Q: The target is the UPF0301 protein GH723_13590, from Actinomycetota.

Target sequence: MVSVSHAGRLLVATPAIGDPNFERTVILLLDHDDDGALGLVLNRPSDLEAAEVLPGWSDLTARPGVVFSGGPVEREGIIGLGRRTAPDPAAPFQITVGSVGVLDLSAEPIDLVGSVEGIRLFAGYAGWGAGQLESELVSQGWWLADAEPGDILTEAPEDLWAAVLRRQPDPLRRWALYPVDPSMN

Starting minibinder sequence: MSEEERKKILQRAYAEAKEEVEELQKRYQELYEKFLKLIAEFKEKNPGADVEELLEFLMESEEYKEQQEVGKKINEIHYEKLLEAFKEIRQ

This is the structural model for those sequences.
């Protein structure tokens, strides 16, 4: 039964996630079913300007206007997300999950004017095979949280992890005070 | 207490927790890699199995059970250090 899908929700990395590629990440799940899951890391900006990768789309990007790292799978591929303003069946989305749409980047950017409040471009994605996400949730690798529309276009990626936890009831809310590694980098 | 002092206390708690969980963190990563291999082996030996059969197999494995306990312990250690820091901040 796929009625327990978490598509559209956030995964919030716990301290048990020791992999620096995922430490303190917030992942939006785009799909979650019996075959696995697919998500995008929302809070890992890169140094790559969106204008350098997809110049026609860069005017629609939220700040910072850089490509974000969405995860380790297919890092050369670009995925666009948009925050939808209203339902529009003609709008060029490949997939919609609540107020979020995966953009059809083969479309013209002008066709999105009025359909989105902004976009963000991601290089690569995070993937889970069948049963893998479920096991990681049980083994305390991630906390689940509801997404808010502002999360996907966060202008403060360094604060997103804490911001999501701050919205939760205790004891999760207290984790928002947990510090970033102060390494002098 | 100043903001700088509070931050320093919390950063020390983070560092202490990280040092304390170092071996648990290595074990968590080892178990995770074994878990992924177990999934691949199950799928190869059971190409007709559906996701529920895979999940039942995984949930009964010793690798899954140990990883769950290790992950829980890592998070508990971090949380305990955070609580100790809050007691120090409060006075």
């Amino acid at each position: 039964m796929v009625s327990v899908s978490h598509a559209g929700r956030l995964l919030v990395a716990t301290p048990a996630i020791g992999d620096p590629n995922f430490e303190r990440t917030v992942i939006l799940l785009l799909d979650h079913d019996d075959d696995g899951a697919l998500g995008l890391v929302l809070n890992r900006p890169s140094d790559l300007e969106a204008a350098e990768v997809l110049p026609g789309w860069s005017d629609l990007t939220a700040r910072p206007g850089v490509v974000f790292s969405g995860g380790p799978v297919e890092r050369e591929g670009i995925i666009g997300l948009g925050r939808r303003t209203a339902p529009d069946p003609a709008a060029p989305f490949q997939i919609t999950v609540g107020s979020v749409g995966v953009l059809d980047l083969s479309a013209e950017p002008i066709d999105l004017v009025g359909s989105v409040e902004g976009i963000r471009l991601f290089a690569g994605y995070a993937g889970w095979g069948a049963g893998q996400l479920e096991s990681e949730l049980v083994s305390q690798g991630w906390w689940l949280a509801d997404a808010e529309p502002g999360d996907i276009l966060t202008e403060a990626p360094e604060d997103l992890w804490a911001a999501v936890l701050r919205r939760q009831p205790d004891p999760l809310r207290r984790w928002a005070l947990y510090p970033v590694d102060p390494s002098m980098n | 207490m100043s903001e700088e002092e509070r931050k320093k206390i919390l950063q020390r708690a983070y560092a202490e927790a990280k040092e304390e969980v170092e071996e648990l963190q290595k074990r968590y990563q080892e178990l995770y890699e074994k878990f992924l291999k177990l999934i691949a082996e199950f799928k190869e030996k059971n190409p007709g199995a559906d996701v529920e059969e895979l999940l039942e197999f995984l949930m009964e494995s010793e690798e899954y059970k140990e990883q769950q306990e290790v992950g829980k312990k890592i998070n508990e250690i971090h949380y305990e250090k955070l609580l100790e820091a809050f007691k120090e901040i409060r006075q």

Every structure and binding effect here is a computational prediction, not a measurement. What does the binder substitution H78Q do?

A: This mutant is a poorer predicted binder than the start. H78, in the binder's third helix, rests against target P15, W175 and Y178 and hydrogen-bonds to Y178. With glutamine, the complex has no reliable predicted arrangement. Glutamine can form hydrogen bonds too, so what it lacks may be a flat ring to fit among the target's rings. The start remains the working design.

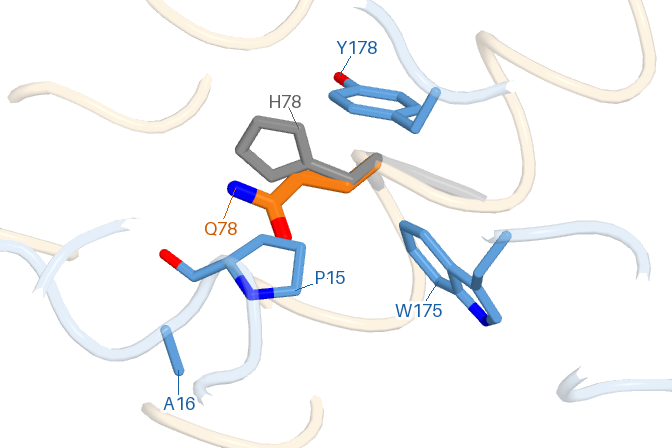
Binder substitution H78Q, with the old side chain in gray, the new one in orange, and target P15, W175 and Y178 in blue. Each close-up shows one of several predicted models, with close polar atoms joined by dashes; the discussion ignores those that don't recur across predictions.

Q: What about G71H, in the same helix?

A: It is predicted to bind worse. Binder G71 only grazes target A16, S139 and Q140, and the histidine mutant cannot be placed with confidence. Having no side chain may be what lets the helix sit close to the target here.

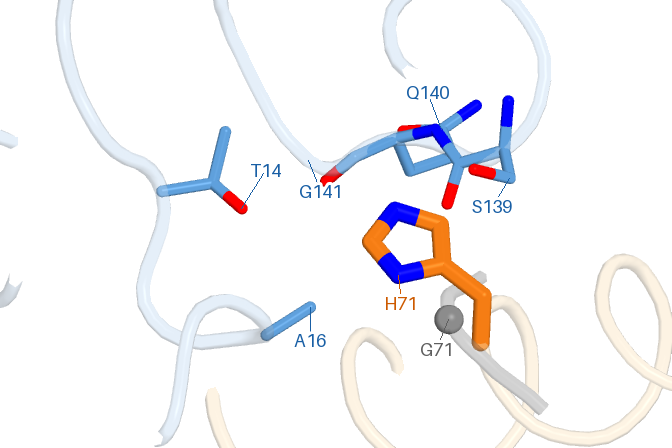
Binder G71H beside target A16, S139 and Q140.

Q: How does Y14R, in the first helix, fare?

A: Arginine makes a poorer predicted binder. Y14 hydrogen-bonds to target E23 and lies along a target loop, touching Y178, P179, D181 and P182. The mutant's binding geometry is uncertain. Arginine might seem suited to the nearby acids, but it probably cannot replace an aromatic ring lying against prolines.

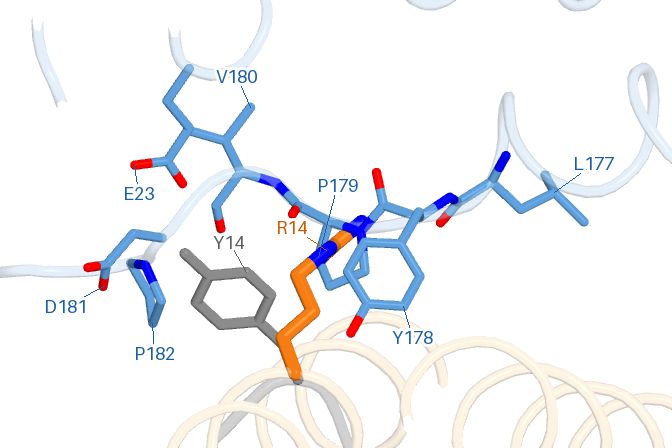
Binder Y14R with target E23, Y178, P179, D181 and P182.

Q: And G71M?

A: That mutant is predicted to bind worse than the working design. Glycine's light contact with target A16, S139 and Q140 gives way to an unreliable placement. Methionine is flexible and nonpolar, unlike histidine, which suggests that their shared problem is size.

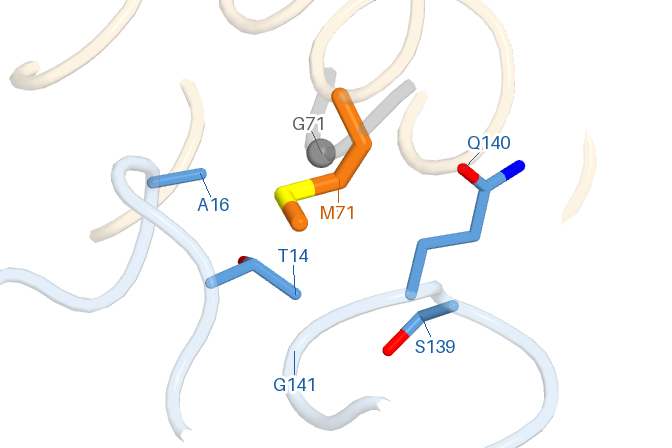
Binder G71M near target T14, A16, S139 and Q140.

Q: What happens with L10H?

A: The result is a poorer predicted binder. L10, in the binder's first helix, leans on target P179, and no dependable complex emerges with histidine. A more polar side chain is plausibly a weaker match for proline's hydrocarbon ring.

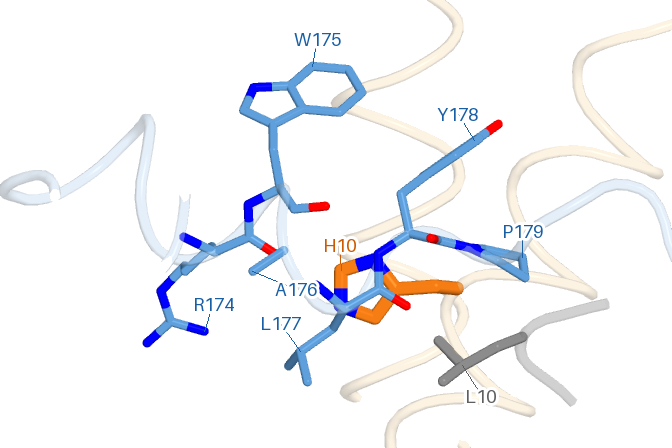
Binder L10H alongside target L177, Y178 and P179.

Q: What does E52N do in the second helix?

A: It is predicted to bind worse. Binder E52 only brushes target M1, yet asparagine leaves the binder's position in doubt. The substitution shortens the side chain and removes a negative charge, but so faint a contact does not explain the result.

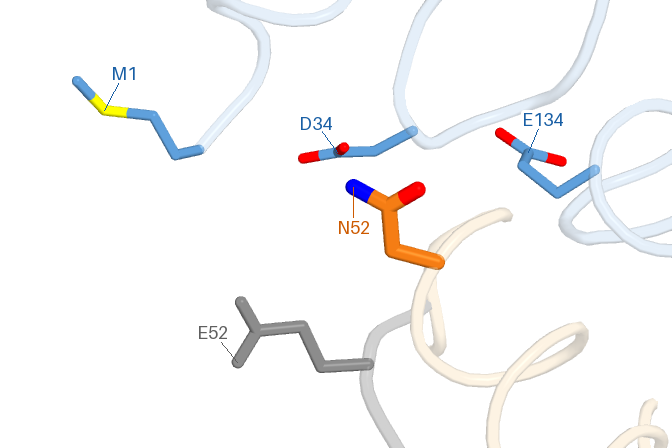
Binder E52N with target M1, D34 and E134.

Q: How about Q67L?

A: Leucine gives a poorer predicted binder. Q67, in the binder's third helix, sits against target S139, while the mutant's contacts cannot be assigned reliably. A polar amide may be a better neighbor for the serine hydroxyl than a branched hydrocarbon is.

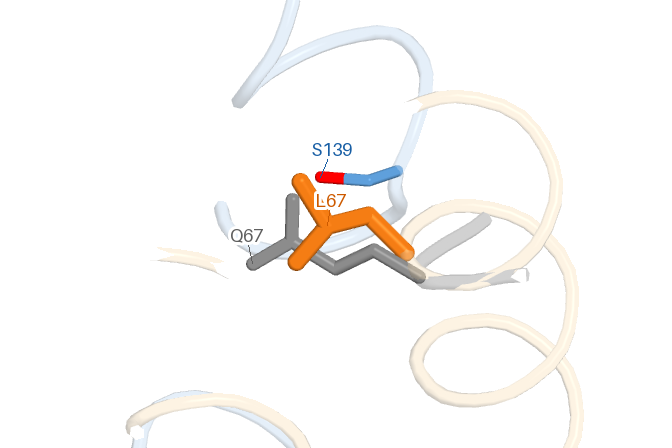
Binder Q67L next to target S139.

Q: What comes of G71F?

A: This mutant is predicted to bind worse, with no trustworthy fit to the target. Histidine, methionine and phenylalanine differ in chemistry, but all add considerable bulk where glycine just reaches target A16, S139 and Q140. Lack of room is the simplest inference.

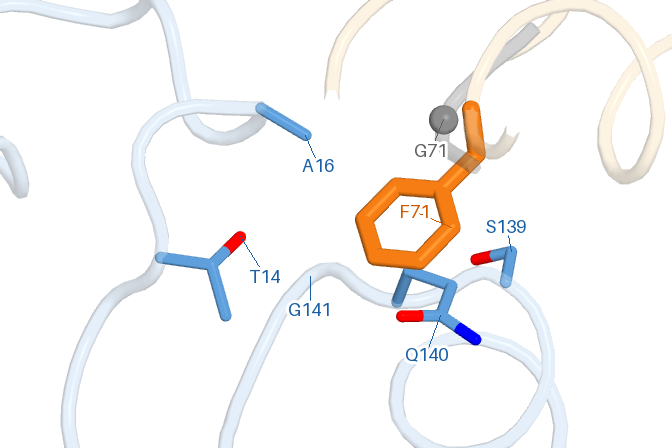
Binder G71F among target A16, S139, Q140 and G141.

Q: And H78R?

A: It is a poorer predicted binder. No well-defined interface replaces histidine's contacts with target P15, W175 and Y178. Like glutamine, arginine offers hydrogen bonds from a flexible chain, so both results suggest that this site prefers a compact ring.

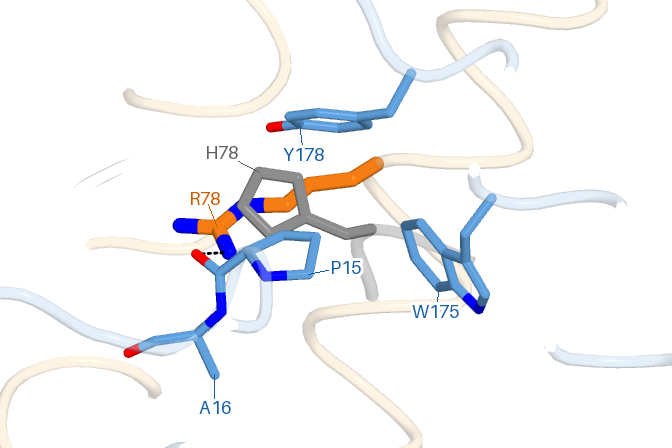
Binder H78R with target P15, W175 and Y178.

Q: How does I74W compare with the working design?

A: It is predicted to bind worse. I74, in the binder's third helix, touches target A16, and the tryptophan mutant has no convincing placement. The large indole may crowd that target loop, about a helical turn from binder G71.

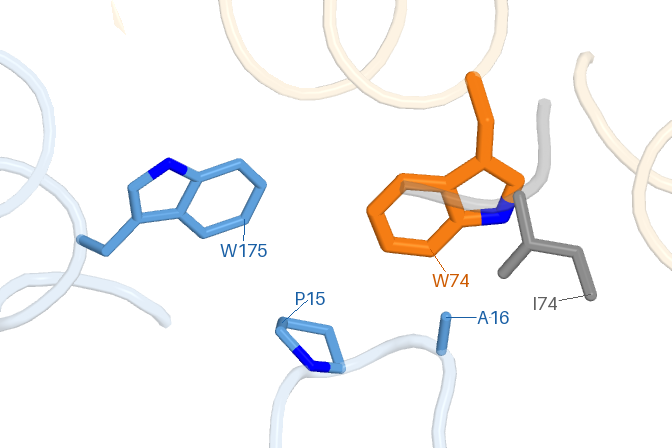
Binder I74W near target P15, A16 and W175.

Q: What is the effect of Q67T?

A: Threonine makes a poorer predicted binder, and whether it still meets target S139 is unclear because the modelled complex is unreliable. Polarity alone therefore seems insufficient. Threonine and leucine are both shorter than glutamine and branch earlier, so reach and shape may matter.

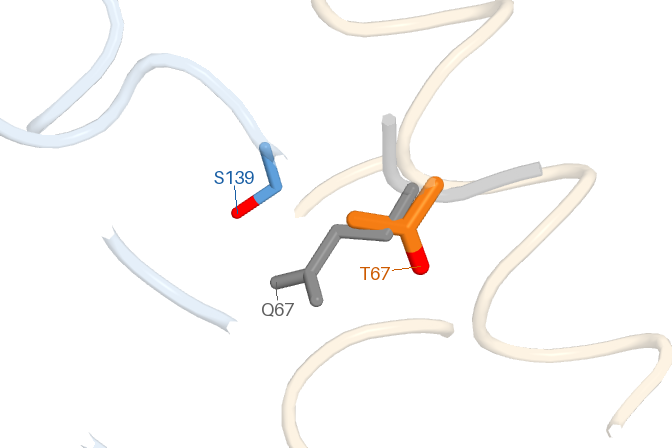
Binder Q67T beside target S139.

Q: What about L54Y?

A: The mutant is predicted to bind worse. L54, in the binder's second helix, makes only glancing contact with target A130, and tyrosine yields no credible bound arrangement. The larger ring could disturb the interface or the binder's own packing, but the contacts do not settle this.

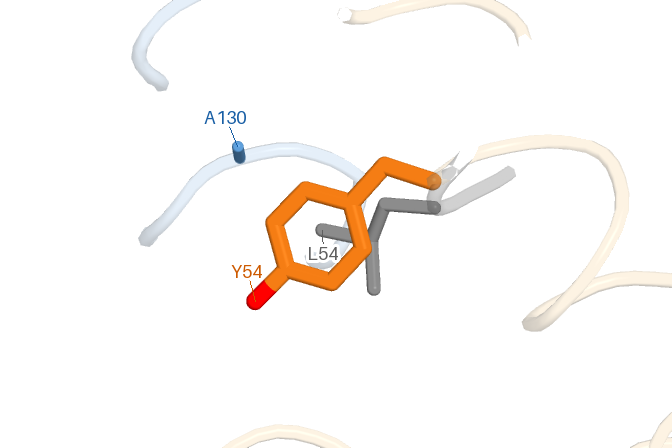
Binder L54Y next to target A130.

Q: And Q25G?

A: Glycine here gives a poorer predicted binder, with uncertain geometry. Q25, in the binder's first helix, hydrogen-bonds to the backbone of target A16. Glycine has no side chain to make that bond and tends to loosen helices, and either effect could contribute. The working design is still the starting sequence.

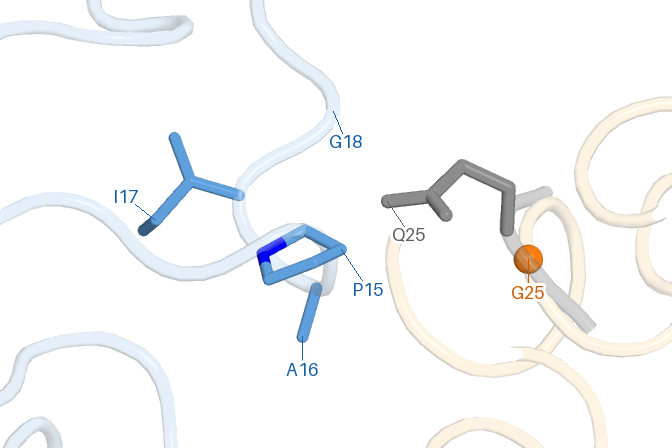
Binder Q25G with target P15, A16, I17 and G18.

Q: What does F86E do?

A: This mutant is predicted to bind far better. Position 86 lies near the end of the binder's third helix, and glutamate touches target L177, as phenylalanine does. Elsewhere, binder Q11 gains contact with target P179, and binder L82 with target W175.

The local packing alone does not explain so large a change. Target R174 is nearby, so a negative charge may suit this edge of the interface better than a hydrophobic ring. F86E is carried into the working design.

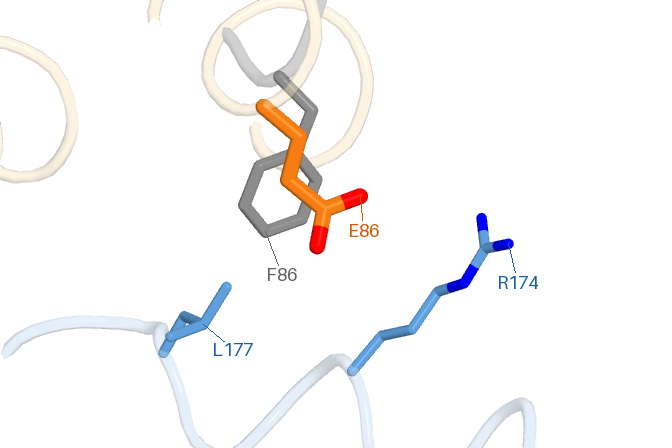
Binder F86E with target R174 and L177.

Q: On that background, how does Y64L fare?

A: It is a better predicted binder. In the binder's third helix, leucine rests against target S135 and V138, the same partners that tyrosine has in the working design. The gains appear elsewhere: binder Y28 forms a hydrogen bond to target S139, and binder M59 meets target V138. The smaller side chain may preserve the nonpolar contact while letting its neighbors settle against this target helix. The working design now carries Y64L and F86E.

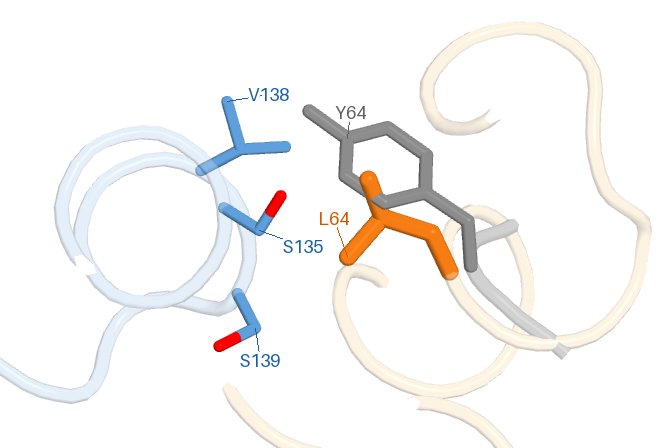
Binder Y64L beside target S135, V138 and S139.

Q: What happens with Y32H?

A: It is predicted to bind about as well as the working design. Y32, in the binder's first helix, hydrogen-bonds to target Q132 and E136 and also lies against E136. Histidine keeps the packing but loses those bonds. They may add little net benefit, perhaps because water can satisfy the same groups. The substitution is not carried forward.

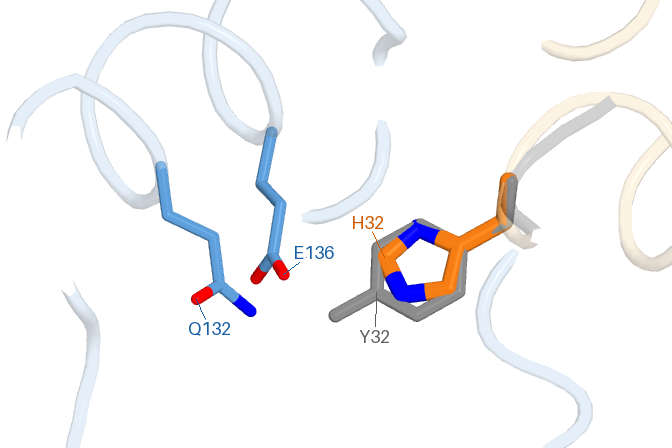
Binder Y32H with target Q132 and E136.

Q: And H78F?

A: Predicted binding is essentially unchanged. Phenylalanine keeps the contacts with target P15, W175 and Y178, and the hydrogen bond to Y178 now comes from the binder's backbone. Binder Y28 gains a hydrogen bond to the backbone of target G141, while binder I74 and Y79 reach target P15 and P171, respectively. In exchange, binder Y14 loses contact with target P179, and binder Q25 loses its bond to the backbone of target A16.

This fits a preference for an aromatic ring at position 78, although the glutamine and arginine mutants have a different background, the starting sequence. The working design keeps H78.

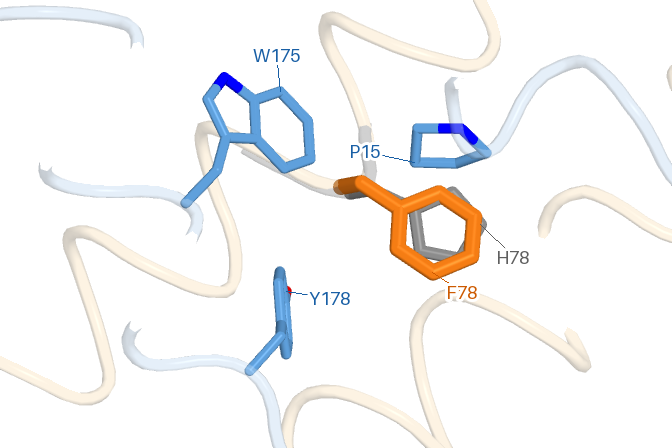
Binder H78F among target P15, W175 and Y178.

Q: Which design comes out best overall?

A: The one combining Y64L and F86E, which is predicted to bind far better than the start. Its sequence is: MSEEERKKILQRAYAEAKEEVEELQKRYQELYEKFLKLIAEFKEKNPGADVEELLEFLMESEELKEQQEVGKKINEIHYEKLLEAEKEIRQ

Its interface is modelled with confidence. In this complex, binder E86 forms a salt bridge with target R174, supporting the idea that charge contributes to the effect of F86E.

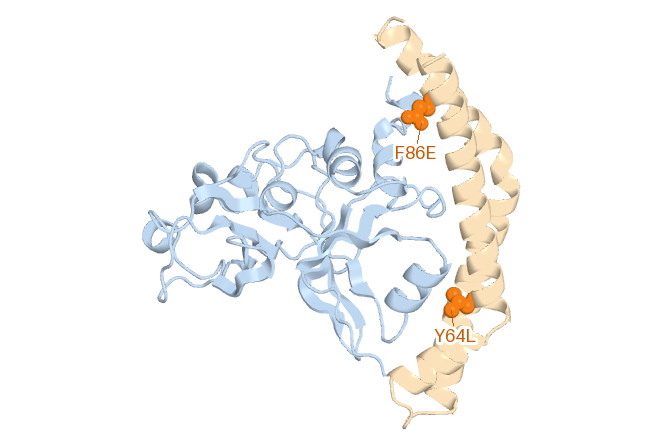
The whole final complex, with the target in pale blue, the binder in pale orange, and the side chains changed by Y64L and F86E as orange spheres.

Q: What does this target want from a binder?

A: Around the target stretch from R174 to P182, the predictions favor rings and nonpolar side chains, with an acid at the edge. That means leucine at binder positions 10 and 82, tyrosine at 14, histidine or phenylalanine at 78, and glutamate at 86, which gives the largest predicted gain.

Near target T14 to A16, they favor a close approach with well-placed amides. Binder Q25 and N75 hydrogen-bond to the target backbone, although no mutant tests N75, while binder I74 supplies modest bulk and G71 leaves room.

Along the target helix from Q132 to S139, they favor leucine over tyrosine at binder position 64 and glutamine at 67, with binder Y28, L55 and M59 adding contact. Binder position 32 accepts tyrosine or histidine.

In the binder, the predictions argue against bulky residues at 71, large aromatics at 54 and 74, flexible polar replacements for the rings at 14 and 78, and shorter branched residues at 67. They also disfavor histidine at 10, glycine at 25 and asparagine at 52. Even a position that hardly meets the target may have little tolerance for substitution.